The target is a DPPIV_N domain-containing protein from Onchocerca, possibly just one domain of it.

Target sequence: NTQIFVMHRDGSSLRQLTKSGTNLWPAFLGNKRILFASNGISKNDTFNIFAMNIDGSELEQITNDHDYMNFYPAISHDGLKLLWSRSTIDARQLNLYLASIGKI

Starting binder sequence: MIIERLSGTASRIEMRKRNSDGDYSEYDVTVNGERFNVLVNEDDEVFVSDSVDEEIIKIIVEFIQ

This is the structural model for those sequences.
């Protein structure tokens, strides 16, 4: 299972931030939090978007789909909008979703 | 940037700086066709999702110095 790790720029102080499932495609949400896709934090097998502090605390679920995959989160250049991809599990349909950061 | 030899395995690594808006950097890294994100904040903390291949991590660290 792939996990999110943090280390100092010189490679020292490597530590693991996530514990379960597969956790992929991190992106910054400001200076203090990161977004990522995970299939192992909620009780279903699909990927959903989560946020947490850069120290691994205060995990928050952003999307809660049981029938779709949610992945590749990104923040707009102005820092105010969250964009992510949402597909059917069979990957036959893909849509882009957008949310305002002030409501997250 | 392309790095032709890594950790005794023939590997092709491409790193592209995707975002440099403000005080942090985000990189798209491809290693032998597998894509990873590497994030570096202004406090020199590096965030990566990986299966913990130490040799790849070492090379990424050298690149972002």
């Amino acid at each position: 299972n792939t996990q999110i790790f943090v280390m100092h720029r010189d490679g020292s102080s490597l530590r693991q931030l996530t514990k379960s499932g597969t956790n992929l495609w991190p992106a910054f949400l400001g200076n203090k939090r990161i977004l990522f896709a995970s299939n192992g934090i909620s009780k279903n097998d699909t990927f959903n978007i989560f946020a947490m502090n850069i120290d691994g605390s205060e995990l928050e679920q952003i999307t809660n789909d049981h029938d779709y995959m949610n992945f590749y989160p990104a923040i707009s250049h102005d820092g105010l909008k969250l964009l992510w991809s949402r597909s059917t599990i069979d990957a036959r349909q893909l849509n882009l979703y957008l949310a305002s950061i002030g409501k997250i | 940037m392309i790095i032709e030899r890594l950790s005794g395995t023939a590997s092709r690594i491409e790193m592209r700086k995707r975002n440099s808006d403000g005080d942090y950097s985000e990189y798209d890294v491809t290693v032998n066709g597998e894509r990873f994100n590497v994030l570096v904040n202004e406090d020199d903390e590096v965030f990566v999702s990986d299966s913990v291949d130490e040799e790849i991590i070492k090379i990424i660290v050298e690149f972002i110095q």

All structures and binding outcomes here are computed predictions, not measurements.

The starting binder is the first template, the design to beat. What happens when it changes from E to A at position 26 and D to G at position 44? Binder E26 rests on target F28 and hydrogen-bonds to its backbone, while D44 forms a backbone bond and a salt bridge with target R9.

The mutant is predicted to bind worse and is dropped. It has no reliable pose, perhaps because the shortened side chains give up polar contacts and glycine loosens the strand.

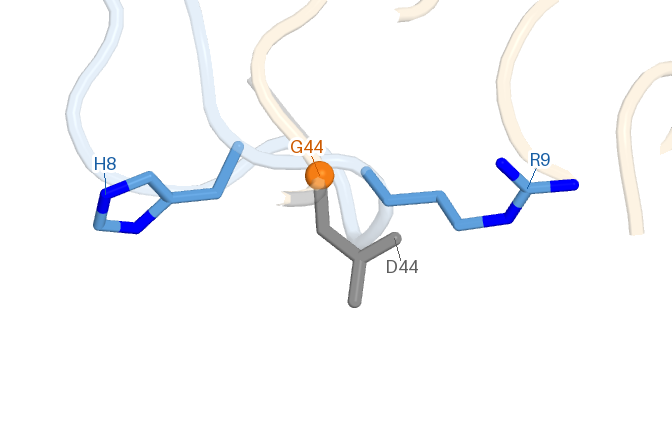
D to G at position 44 beside target H8 and R9, with the old side chain gray, the new one orange and target residues blue. These views use one predicted model apiece and draw its polar contacts as dashes; the discussion ignores those that don't recur across predictions.

How does the binder fare with D to E at position 21 and Q to E at position 65? D21 grazes target H77, and Q65 hydrogen-bonds to the backbone of target R9.

Predicted binding is about the same, so the template stays. E21 has no lasting contact and E65 only brushes R9, suggesting that the old contacts contribute little.

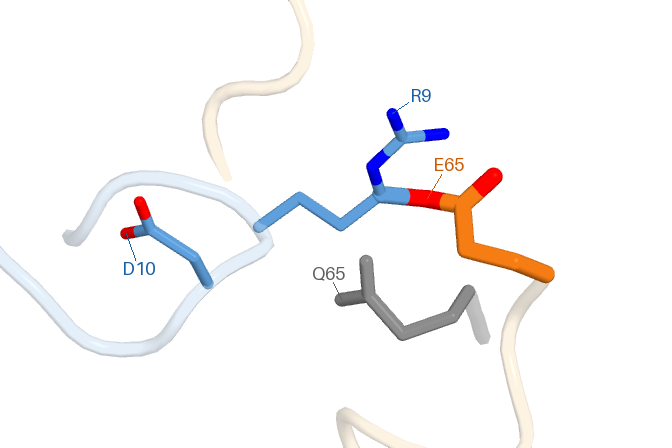
Q to E at position 65, near target R9 and D10.

What follows from F to I at position 47 with E to D at position 62? F47, on the binder's fourth strand, lies against target V6, L17, F28, I34 and I54. E62, in the helix, has no regular partner.

This mutant is predicted to bind better and becomes the template. I47 meets target P26, F28 and I34, and binder N41 gains a hydrogen bond to the backbone of target N31. The smaller, strand-favoring isoleucine may seat more easily, though neither substitution is tested alone.

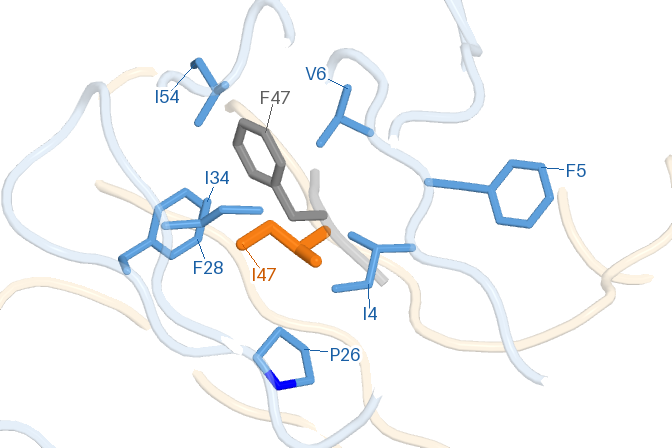
F to I at position 47, among target V6, P26, F28, I34 and I54.

What about S to I at position 51 and V to M at position 61? The binder's loop residue S51 skims target N1, and its helix residue V61 touches target M7 and D10.

The pair is predicted to bind far worse, and the template stands. No dependable pose emerges to show why, although a branched, greasy residue may suit the loop poorly.

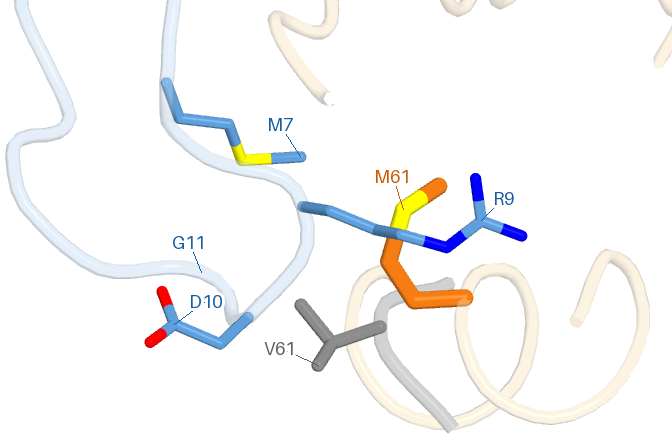
V to M at position 61, near target M7, R9, D10 and G11.

Where do N to Y at position 19 and D to P at position 50 lead? N19, on the binder's first strand, has no stable target contact. D50, in a loop, pairs its backbone with target Q3.

They give a new template, predicted to bind better. Y19 rests on target H77 and hydrogen-bonds to it, while P50 keeps the Q3 bond and touches target T2. The added aromatic contact, a stiffer loop or both could be responsible.

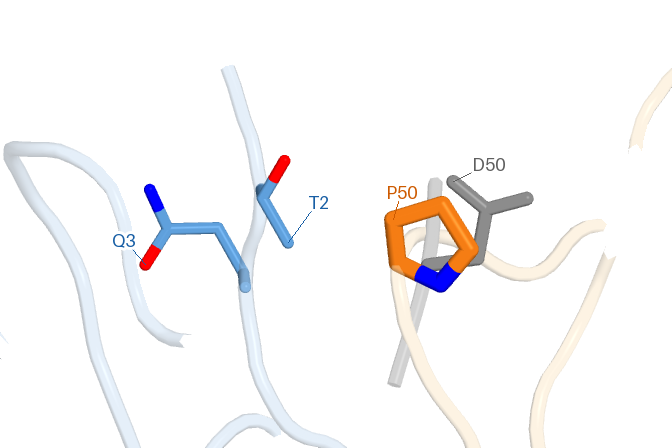
D to P at position 50, beside target T2 and Q3.

What is the effect of N to L at position 41 plus S to V at position 49? On the binder's third strand, N41 contacts target F28 and hydrogen-bonds to the backbone of target N31. On the fourth, S49 lightly touches target Q3, I4 and P26.

Binding is predicted to be far worse, and the mutant is discarded. Its pose is too uncertain to interpret, but valine may crowd a spot where serine fits.

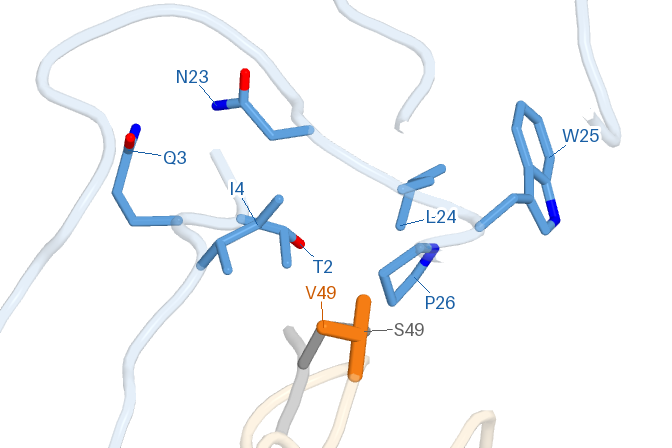
S to V at position 49, near target Q3, I4, L24 and P26.

How do Y to H at position 19 and V to A at position 40 compare with the template? Binder Y19 packs and hydrogen-bonds with target H77, while V40 only grazes target R9 and F28.

The mutant is predicted to bind worse, so neither substitution is kept. H19 loses hold of H77, whereas A40 makes the same faint contacts as valine. Tyrosine's longer reach probably matters, although binder E42 and E45 also lose hydrogen bonds.

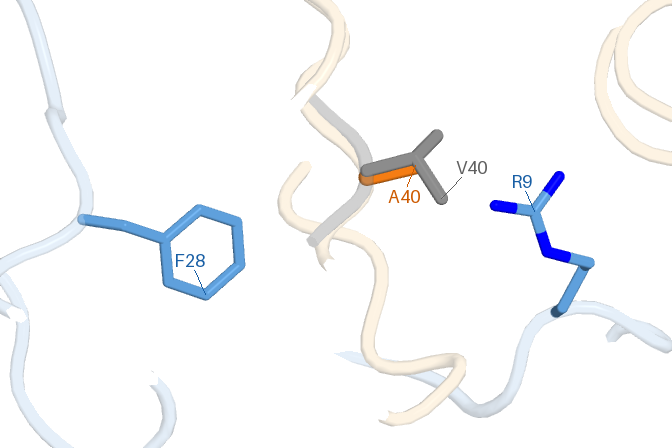
V to A at position 40, near target R9 and F28.

What if N to L at position 41 comes with E to I at position 45? Binder N41 still meets target F28 and N31. E45, on the fourth strand, hydrogen-bonds to target H8 and touches F28 and I54.

This combination is predicted to bind better and takes over as the template. L41 lies against target F28 and N31, and I45 against M7, H8 and R9. The strand pairing slips by one residue: I45 now bonds to the M7 backbone, and binder D43 replaces D44 opposite R9. Isoleucine may favor this alignment. Since L41 is tolerated here, the previous loss with it likely reflects V49 or the absence of I45.

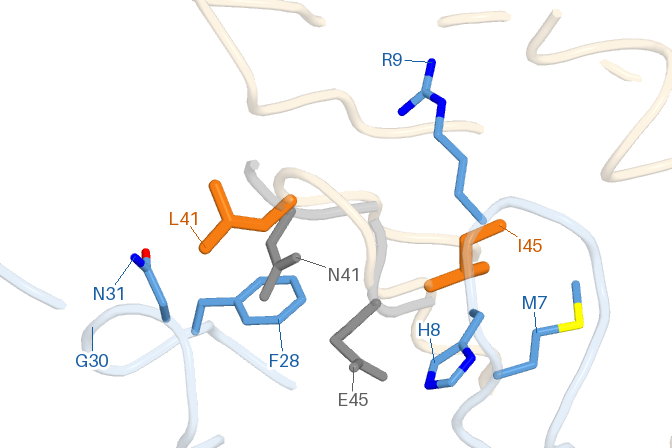
E to I at position 45 and N to L at position 41 near target M7, H8, R9, F28 and N31, with the old binder laid onto the new pose.

What comes of V to L at position 52 and I to L at position 57? The binder's loop residue V52 touches target F5 and L14, and I57 in its helix touches target M7, G11 and L14.

The template remains, as the mutant is predicted to bind worse. L52 keeps the same partners, but L57 loses G11 and binder I60 leaves M7. These small differences do not clearly explain the result.

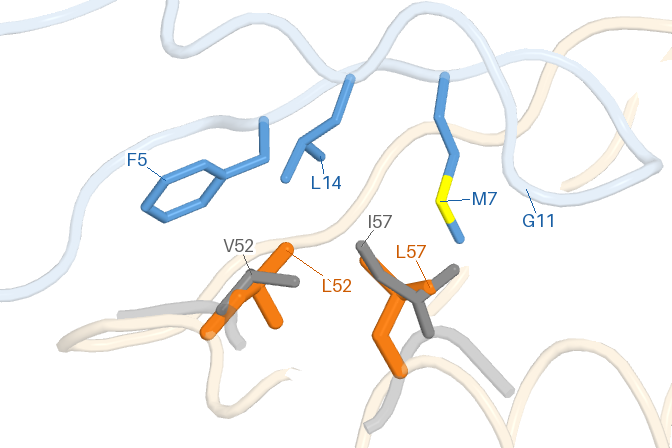
V to L at position 52 and I to L at position 57, by target F5, M7, G11 and L14.

How does the binder respond to I to W at position 45 and I to M at position 57? I45 pairs with the target's M7 backbone and contacts M7, H8 and R9. I57 meets target M7, G11 and L14.

It is predicted to bind far worse, and both are set aside. No credible pose is found. Tryptophan may be too bulky for the paired strand, or methionine may support the helix less well.

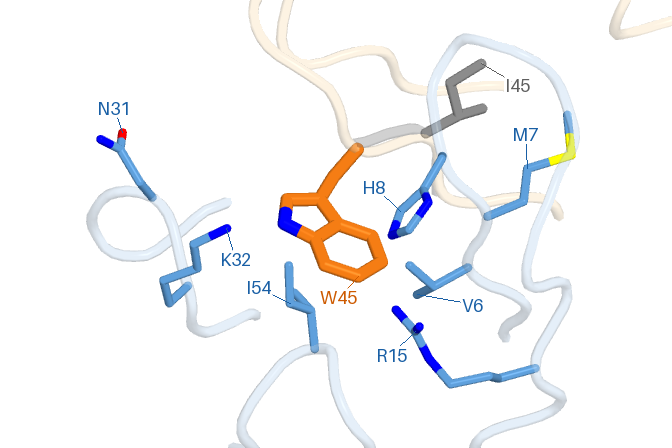
I to W at position 45 near target V6, M7, H8 and N31, with the mutant laid onto the template's pose.

What do V to Y at position 52 and Q to M at position 65 do? Binder V52 sits against target F5 and L14, and the terminal Q65 just reaches target R9.

The mutant is predicted to bind about as well, leaving the template in place. Y52 hydrogen-bonds to target Q3 and touches Q16, and M65 leans on R9. Binder I57 loses target M7 and G11, so gains and losses may cancel.

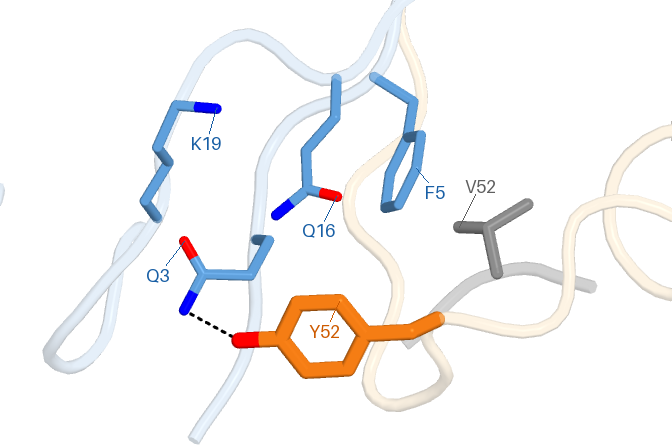
V to Y at position 52 near target Q3, F5, Q16 and K19, with the old binder laid onto the new pose.

And E to L at position 42 with V to R at position 52? Both sit in binder loops, where E42 hydrogen-bonds through its backbone to target R9 and V52 contacts target F5 and L14.

Predicted to bind better, this mutant becomes the template. L42 retains the backbone bond. R52 lies along target Q3 and hydrogen-bonds to the K19 backbone, while binder I47 and S49 cover F5. Arginine may reach a backbone oxygen that valine, leucine and tyrosine do not, though L42 could share the credit.

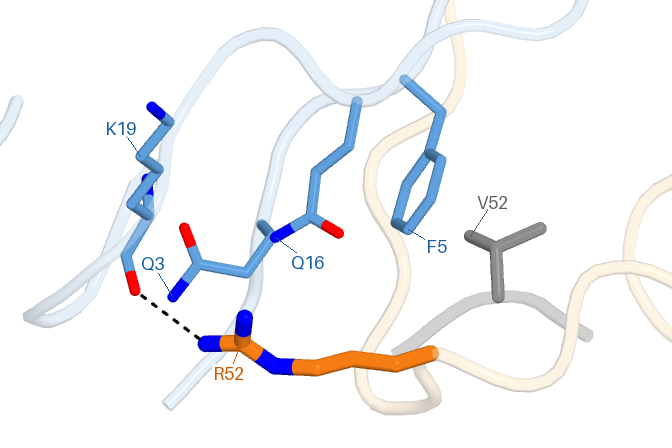
V to R at position 52 near target Q3, F5, Q16 and K19, with the old binder laid onto the new pose.

What results from D to M at position 44 and R to P at position 52? Binder D44 now rests on target I54, and R52 engages target Q3 and K19.

The result is predicted to bind far worse and is not kept. M44 still touches I54, but P52 trades Q3 and K19 for F5, and binder I47 and I57 lose F5. Proline cannot donate arginine's hydrogen bond and may distort the loop, making it the likelier cause.

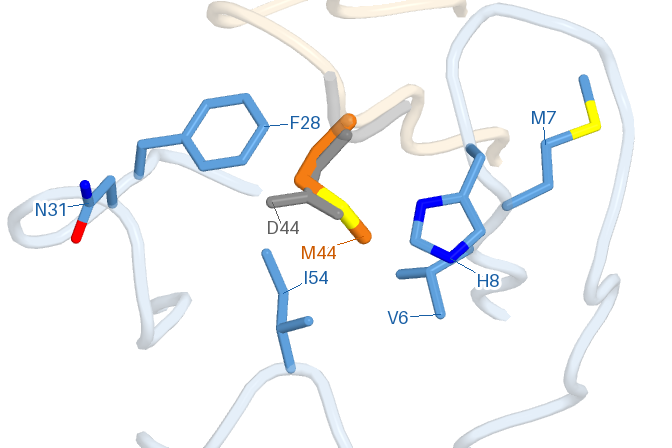
D to M at position 44, near target H8, F28, N31 and I54.

How does D to N at position 44 fare alongside V to Y at position 61? Binder D44 touches target I54, and V61 touches target M7.

Predicted binding hardly moves, and the template is retained. N44 adds target F28 and a hydrogen bond to the N31 backbone. Y61 bonds to the target backbone from R9 to G11, while binder Q65 loses its hydrogen bonds to R9. The tyrosine may largely replace an existing interaction.

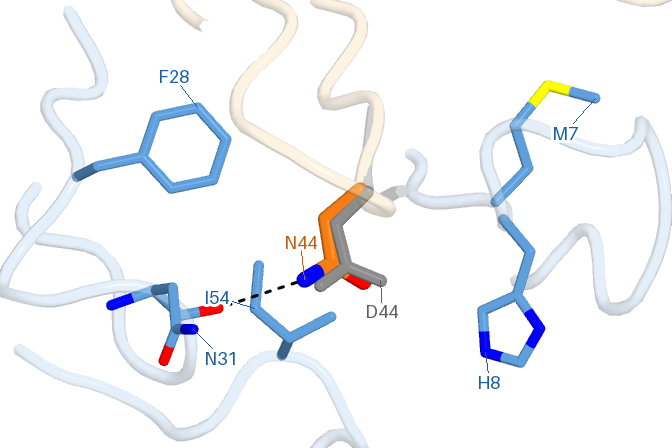
D to N at position 44, near target H8, F28, N31 and I54.

What happens with D to V at position 21 and I to A at position 47? Binder D21 has no persistent target contact. I47 now pairs its backbone with target F5 and packs against F5 and M7.

This mutant is predicted to bind far worse, so the template holds. V21 also makes no lasting contact. A47 keeps the backbone bond but loses the packing, and binder R52 leaves target Q3 and K19. Alanine probably leaves the hydrophobic patch underfilled.

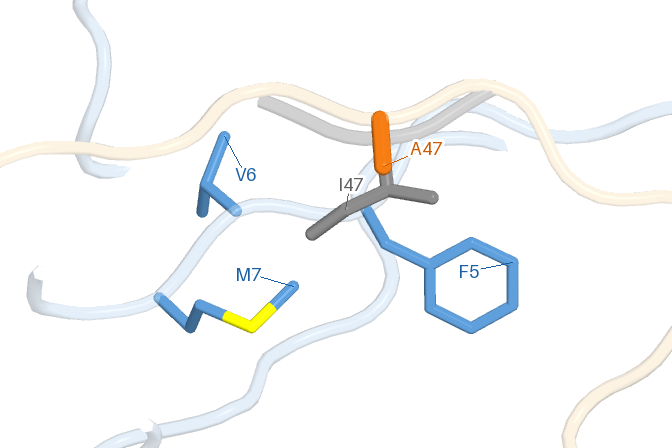
I to A at position 47, beside target F5, V6 and M7.

What is the effect of I to K at position 47 and E to F at position 54? Binder I47 lies on target F5 and M7, and E54 in the helix meets target L14.

The mutant is predicted to bind far worse and is dropped, with no trustworthy pose. Burying lysine's charge among hydrophobic residues is a plausible cause, but the phenylalanine may also contribute.

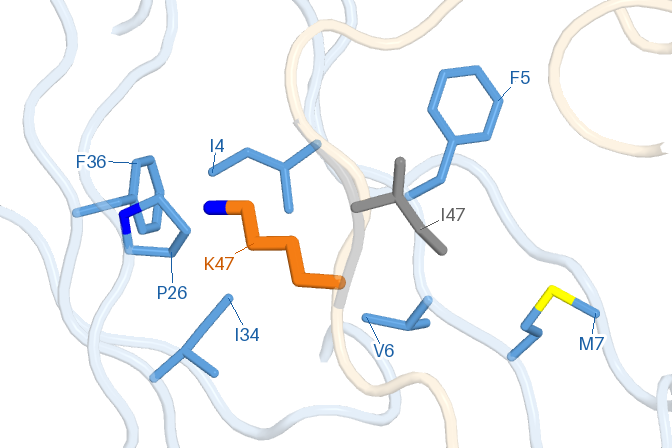
I to K at position 47 near target F5, V6, M7 and P26, with the mutant laid onto the template's pose.

The best design is the template carrying Y19, L41, L42, I45, I47, P50, R52 and D62. It is predicted to bind far better than the start, with a confidently modelled interface.

Final binder sequence: MIIERLSGTASRIEMRKRYSDGDYSEYDVTVNGERFNVLVLLDDIVIVSPSRDEEIIKIIVDFIQ

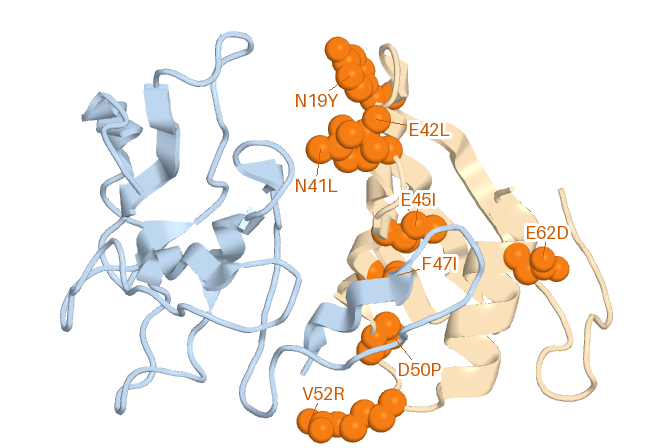
The final complex, with the target pale blue, the binder pale orange and side chains that differ from the start as orange spheres.

The predictions favor a binder that pairs with the target's exposed strand, with binder D43, I45, I47 and S49 making backbone bonds to target R9, M7, F5 and Q3. Positions 45 and 47 appear to want branched hydrophobic side chains such as isoleucine, and position 49 a small one such as serine. Binder Y24, L39, L41 and V46 supply aromatic or aliphatic cover for target F28, while I57 and V61 in the helix cover target F5 and M7. At the edges, the favored residues are a long hydrogen-bond donor, arginine, at 52 and tyrosine at 19, although the latter's contact with target H77 is not evident in the final model.

The predictions argue against alanine or lysine at 47, tryptophan at 45, valine at 49, proline at 52 and replacing I57. Each was tried alongside another substitution, so these cautions remain inferences.